# Nanobody mutations at the interface with a DUF2283 domain-containing protein

The target is a DUF2283 domain-containing protein: MATTKIENTLKEVYGLVSHFIKMPETKMWVDYDKEADVLYINFKRPQKATDSEMLENGVLLRYKETELVGITVLEASRGKRKENTCGKGIC

The starting binder is a nanobody: EVQLVESGGGLVQPGGSLTLSCAASGFTFSSYSMAWYRQAPGKKRELVAFISTGGNIYYMDSVKGRFTISRDNAKNSVYLQMNSLRAEDTAVYYCAAREDDEPEPSWGQGTLVTVSS

In silico complex, binder last:
Amino acid sequence: MATTKIENTLKEVYGLVSHFIKMPETKMWVDYDKEADVLYINFKRPQKATDSEMLENGVLLRYKETELVGITVLEASRGKRKENTCGKGIC
Amino acid sequence: EVQLVESGGGLVQPGGSLTLSCAASGFTFSSYSMAWYRQAPGKKRELVAFISTGGNIYYMDSVKGRFTISRDNAKNSVYLQMNSLRAEDTAVYYCAAREDDEPEPSWGQGTLVTVSS
């Protein structure tokens, strides 16, 4: 029982390691708001964002001036996220 | 103290229209992202529409082209214009407000929308 839950958590962690070490910052705050189904990834805290850009797939990019300071993923539990999403600053 | 009060819900026929309003108080409205969520009986709460502080807008797929979210910072209000309503739009609609650095949004009490002939 406890072994199965830990094994599942480890499998998720194994899938995440290579991605996390490629992020632009070495510190990240990740919050999942289950009631709102929103995943927040912050590269700065406090963000003090001054600008933002919404991608077509429901990913909000947050900037302080020109520096990316956070990403907000709306509808985070939605199974399919289009990989060919073009926002104004991304393509 | 953050307060959100929804209004405008009611009974409407399929194909009809309603405008939902959310009056906000107790915070600097222009500094918050606003959203509408809905929850039908026995279902999970789902995002309907989102509008950021900078005016970036997102809609769930099933309401695109039918619903319009807007905000009026002078009136501390956010709106949801719902057109071409369908039976599956029946739900309690909730207003939500979130400041950038806050971990969780504040919720209103909800307003019931029933789409039925």

The site is a group of target strands and their neighbouring loops. The binder's F50 and Y58, in CDR2, cover a hydrophobic patch formed by target M54, L60 and L74. In CDR3, binder R98 hydrogen-bonds to target Y40, and binder D100 forms a salt bridge with target R62. The framework joins in, with Y37 and W107 against the target's E35–A36 loop and L47 against target L74 and E75.

Residues are numbered sequentially along each chain, without an antibody scheme. All structures and changes in binding described here are computed predictions, and none has been checked by experiment. Each mutant is built on the best design so far, the incumbent, and compared with it.

## Mutant 1: E104Y

The predicted effect of E104Y is positive. The glutamate in CDR3 has no lasting contact with the target, and the tyrosine only grazes target D33, so direct contact explains little. Removing a negative charge near that aspartate may be what helps. This mutant becomes the incumbent.

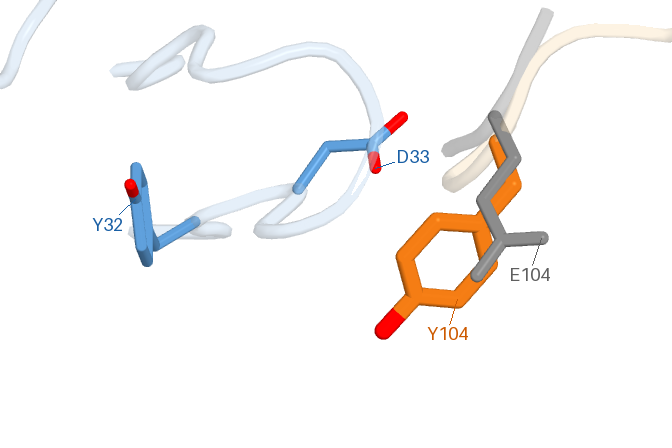
E104Y beside target Y32 and D33, with the old side chain in gray, the new one in orange and target residues in blue. In every panel, a dashed line is a polar contact in that particular model; the text counts only contacts that most of the models share.

## Mutant 2: E99G

With E99G, the binder is predicted to bind more weakly, so E99 stays. Neither glutamate nor glycine at this CDR3 position holds a steady contact with the target, which leaves the loss unexplained by contacts. Glycine might make the loop more flexible and costlier to order.

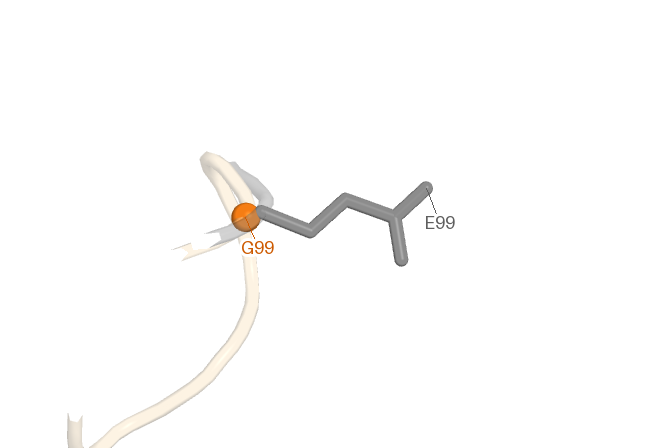
E99G, with no target residue near enough to be drawn.

## Mutant 3: N56Y

N56Y is predicted to diminish binding sharply and is dropped. The asparagine in CDR2 hydrogen-bonds to target S52 and rests against target M54 and L60. With tyrosine, the binder cannot be placed reliably, so there are no new contacts to read. The ring is plausibly too large for this spot.

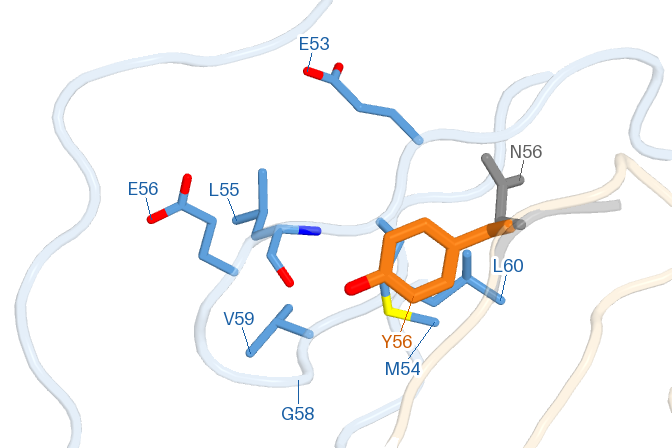
N56Y laid onto the incumbent's pose, among target residues including E53, M54, L55 and L60.

## Mutant 4: N56S

Predicted affinity is essentially unchanged by N56S, and the incumbent keeps N56. Serine gives up the hydrogen bond to target S52 and only brushes target S52, E53 and M54. The asparagine's contacts therefore seem dispensable, which points to bulk as the trouble with tyrosine.

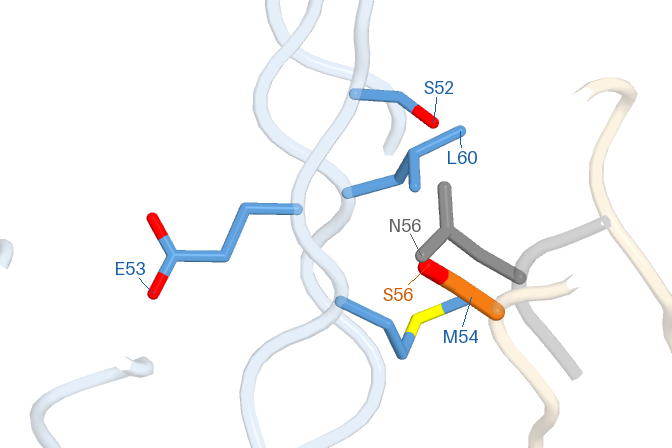
N56S with target S52, E53, M54 and L60.

## Mutant 5: Y58W

The modelled interaction gets much weaker with Y58W, which is not kept. This CDR2 tyrosine does two jobs, lying against target M54, G58, L74 and E75 while hydrogen-bonding to target E75 and R78. The tryptophan mutant has no dependable binding geometry. Aromatic character alone appears insufficient, perhaps because the indole is larger and lacks the hydroxyl.

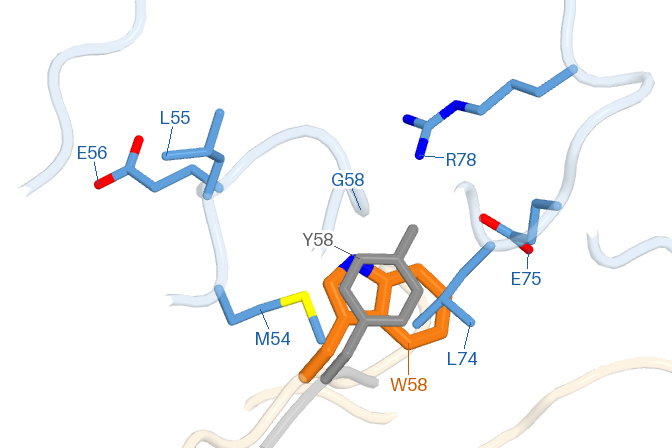
Y58W among target residues including M54, G58, L74, E75 and R78.

## Mutant 6: P105S

The P105S mutant is predicted to bind more tightly. Proline, late in CDR3, makes only glancing contact with target D33, whereas serine hydrogen-bonds to it through both backbone and side chain. Proline has no amide hydrogen to offer a carboxylate, so either the freed backbone or the new hydroxyl could account for the gain. P105S joins E104Y in the incumbent.

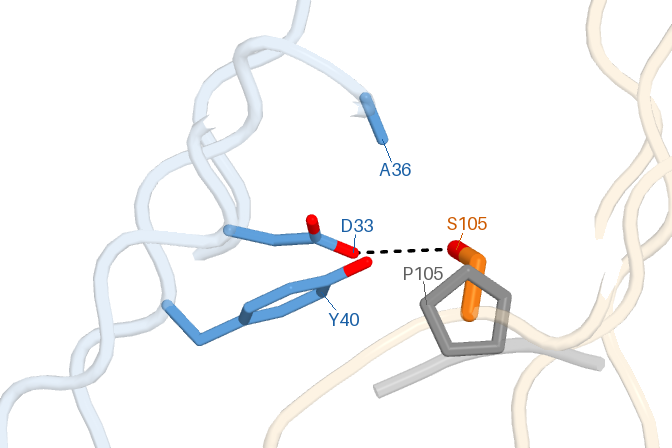
P105S with target D33, A36 and Y40.

## Mutant 7: E99G

On the new incumbent, E99G has a roughly neutral predicted effect and is not adopted. Once again, neither residue engages the target steadily. The earlier penalty thus seems to depend on the rest of the loop, and the new hold of binder S105 on target D33 may make a glycine easier to tolerate.

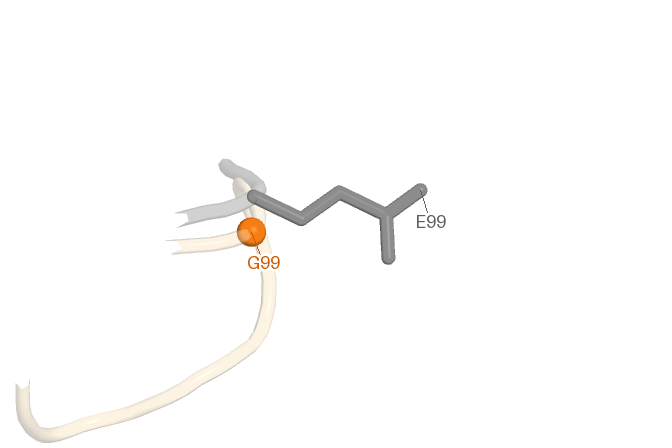
E99G in close-up, with no target residue within drawing range.

## Mutant 8: D100W

Predicted affinity is lower for D100W, so D100 remains. The CDR3 aspartate sits against target Q47 and pairs with the charge of target R62. Tryptophan spreads across target Y40, L60, R62 and T72 but cannot form the salt bridge. The broader packing apparently fails to repay the lost charge pair.

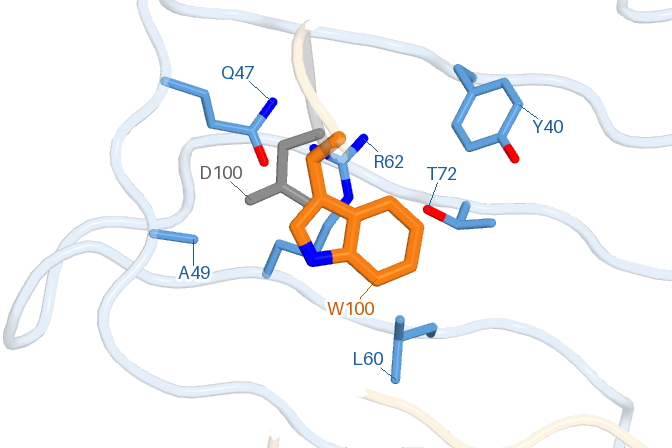
D100W with target Y40, Q47, A49, L60, R62 and T72.

## Mutant 9: S105A

S105A leaves the modelled interaction about as strong as before, and serine is retained. Alanine loses the side-chain hydrogen bond to target D33 but preserves the backbone one. This suggests that the gain from P105S owes more to removing proline than to adding a hydroxyl.

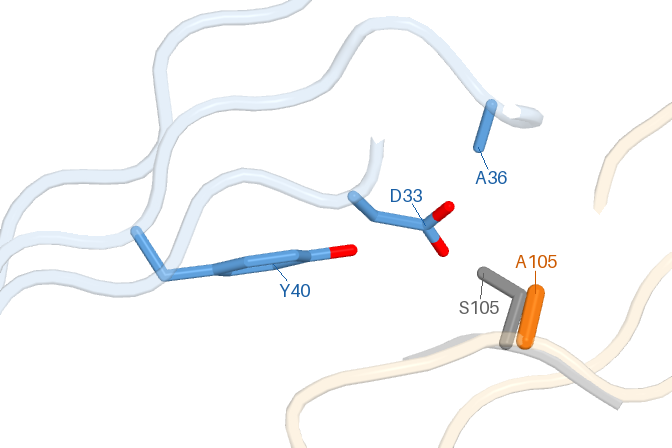
S105A beside target D33, A36 and Y40.

## Mutant 10: Y58Q

The predicted effect of Y58Q is strongly negative, and the incumbent stands. No trustworthy arrangement of the complex emerges for this mutant. Glutamine could in principle hydrogen-bond to target E75 or R78, as tyrosine does, but it has no ring to lay against target M54 and L74. A polar tip alone does not seem enough.

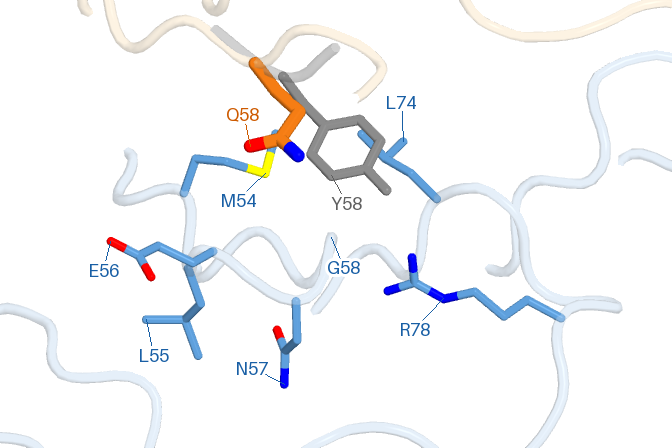
Y58Q among target residues including M54, G58, L74 and R78.

## Mutant 11: Y58K

The Y58K mutant is predicted to bind far more weakly and is set aside. Lysine still lies along target M54, G58 and L74, and it finds a hydrogen bond to the backbone of target E56. However, the bonds to target E75 and R78 are gone, and its positive charge sits close to that arginine. Lost bonds and repulsion probably both contribute.

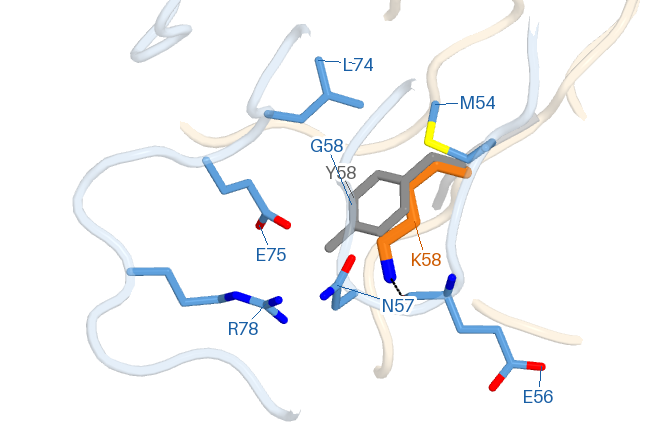
Y58K among target residues including M54, E56, L74, E75 and R78.

## Mutant 12: N56D

N56D makes little difference to predicted affinity and is not carried forward. Aspartate has nearly the shape of asparagine, and it keeps the hydrogen bond to target S52 and the packing against target M54 and L60. Taken with serine and tyrosine, it suggests that this position is more sensitive to bulk than to a negative charge.

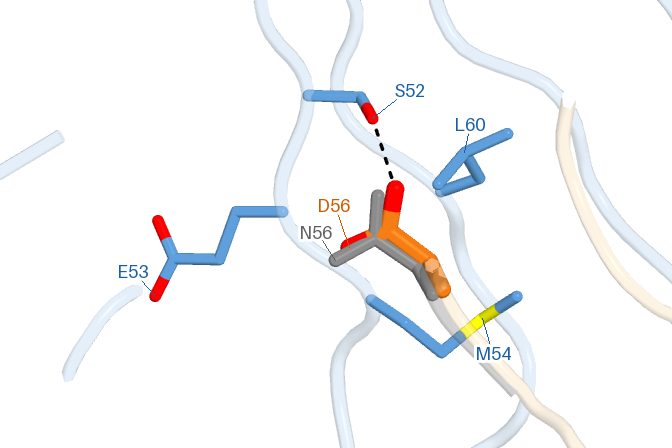
N56D beside target S52, E53, M54 and L60.

## Mutant 13: R98L

R98L is predicted to boost binding. Arginine leans on target Y40 and hydrogen-bonds to it, while leucine only skims target A36, V38 and Y40, so the explanation probably lies elsewhere in CDR3. The backbones of binder E99 and D101 gain hydrogen bonds to target Y40 and N42 respectively, and binder D100 settles against target R62.

In exchange, binder D101 loses its contact with target P46 and its bond to the backbone of target Q47, and binder S105 loses its backbone bond to target D33. The smaller side chain seems to let the loop seat itself more favorably. The incumbent now carries R98L, E104Y and P105S.

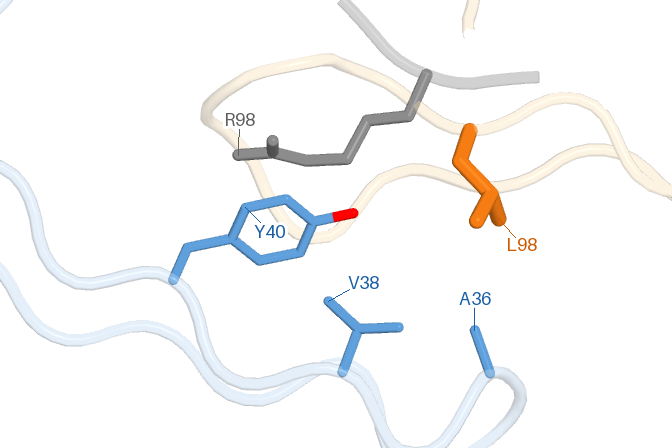
R98L with target A36, V38 and Y40.

## Mutant 14: S52E

Predicted affinity is much lower with S52E, and the mutation is discarded. The binder's S52, in CDR2, lightly touches a target serine that is also numbered 52. With glutamate, the model finds no convincing placement for the binder. A residue that makes little contact may still occupy a space that cannot accept a longer, charged side chain.

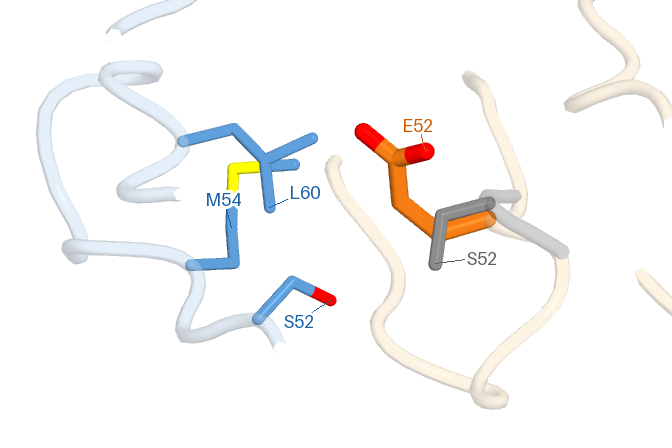
Binder mutation S52E laid onto the incumbent's pose, with target S52, M54 and L60.

## Mutant 15: S105P

Restoring proline with S105P makes the modelled interaction much weaker, so serine stays. Proline rests against target D33 but makes no hydrogen bond to it. The backbone bonds from binder E99 and D101 to target Y40 and N42 also disappear, as does the contact of binder P103 with target D33. The rigid ring likely disturbs the seating of the whole loop.

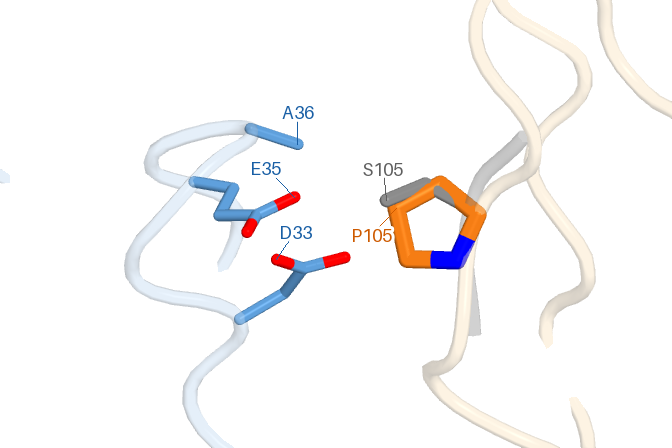
S105P with target D33, E35 and A36.

## Mutant 16: L98N

L98N has a negative predicted effect, and leucine is kept. Asparagine replaces leucine's light contacts with a hydrogen bond to target Y40, and binder Y104 gains a backbone bond to target D33. Yet binder E99 loses its backbone bond to target Y40, and binder D100 loses both its packing and its salt bridge with target R62. Like arginine, asparagine may claim the target tyrosine at the expense of a better loop arrangement.

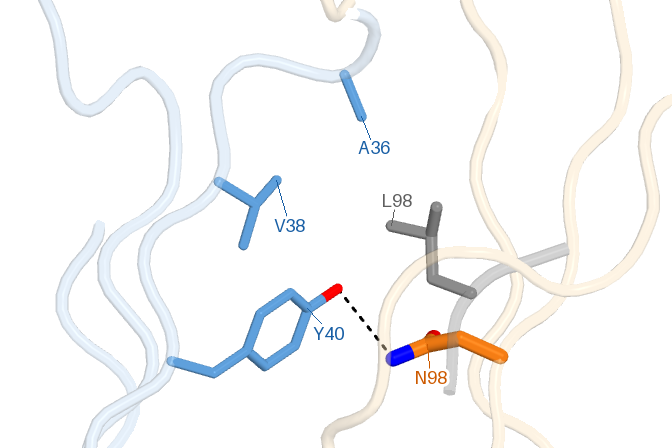
L98N beside target A36, V38 and Y40.

## Mutant 17: I57L

The I57L mutant is predicted to bind about as tightly as the incumbent, which stays in place. Isoleucine and leucine at this CDR2 position both make only marginal contact with target M54, as fits a conservative swap at the edge of the interface.

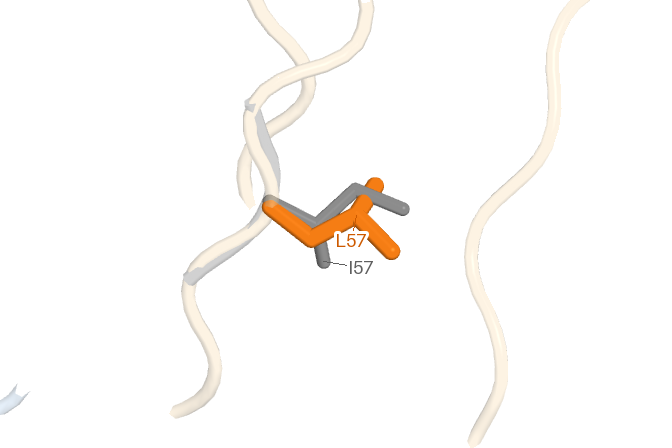
I57L, with no target residue close enough to appear.

## The final design

The best design overall carries R98L, E104Y and P105S: EVQLVESGGGLVQPGGSLTLSCAASGFTFSSYSMAWYRQAPGKKRELVAFISTGGNIYYMDSVKGRFTISRDNAKNSVYLQMNSLRAEDTAVYYCAALEDDEPYSSWGQGTLVTVSS

Its predicted affinity is much higher than that of the starting nanobody, and its interface is modelled with confidence.

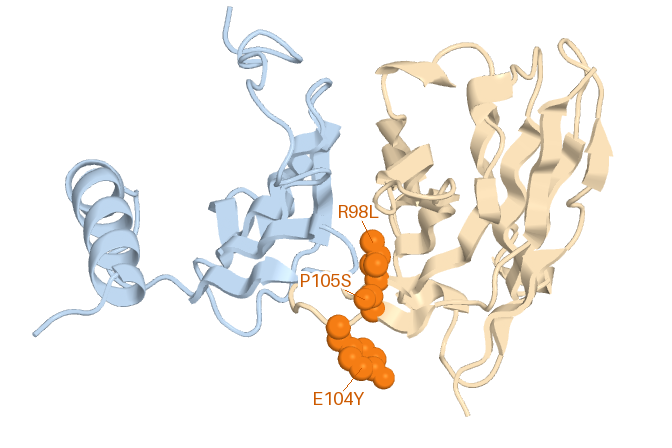
The whole final complex, with the target in pale blue, the binder in pale orange and the side chains that differ from the start as orange spheres.

## What this target wants from a binder

The predictions favor tyrosine at binder position 58, where it combines packing against target M54 and L74 with hydrogen bonds to target E75 and R78. Binder F50 and L47 extend that packing, and binder Y37 and W107 hold the loop around target A36, though none of these is tested by mutation. Compact residues suit the nearby CDR2 positions: asparagine, aspartate or serine at 56, and serine at 52.

In CDR3, the predictions favor a loop whose backbone can reach target Y40 and N42, with binder D100 paired to target R62 and binder P103 lying against target D31, D33 and Y40. Leucine at binder position 98 appears to permit this arrangement. Tyrosine is preferred to glutamate at 104, and serine suits 105, where alanine does about as well in the R98 background.

The binder changes that the predictions advise against are tryptophan, glutamine or lysine at 58, tyrosine at 56, glutamate at 52 and proline at 105. Smaller predicted penalties attach to tryptophan at 100, to arginine or asparagine at 98 and, in one background, to glycine at 99. An added side-chain contact seems a poor trade here when it costs the salt bridge or the backbone hydrogen bonds of CDR3.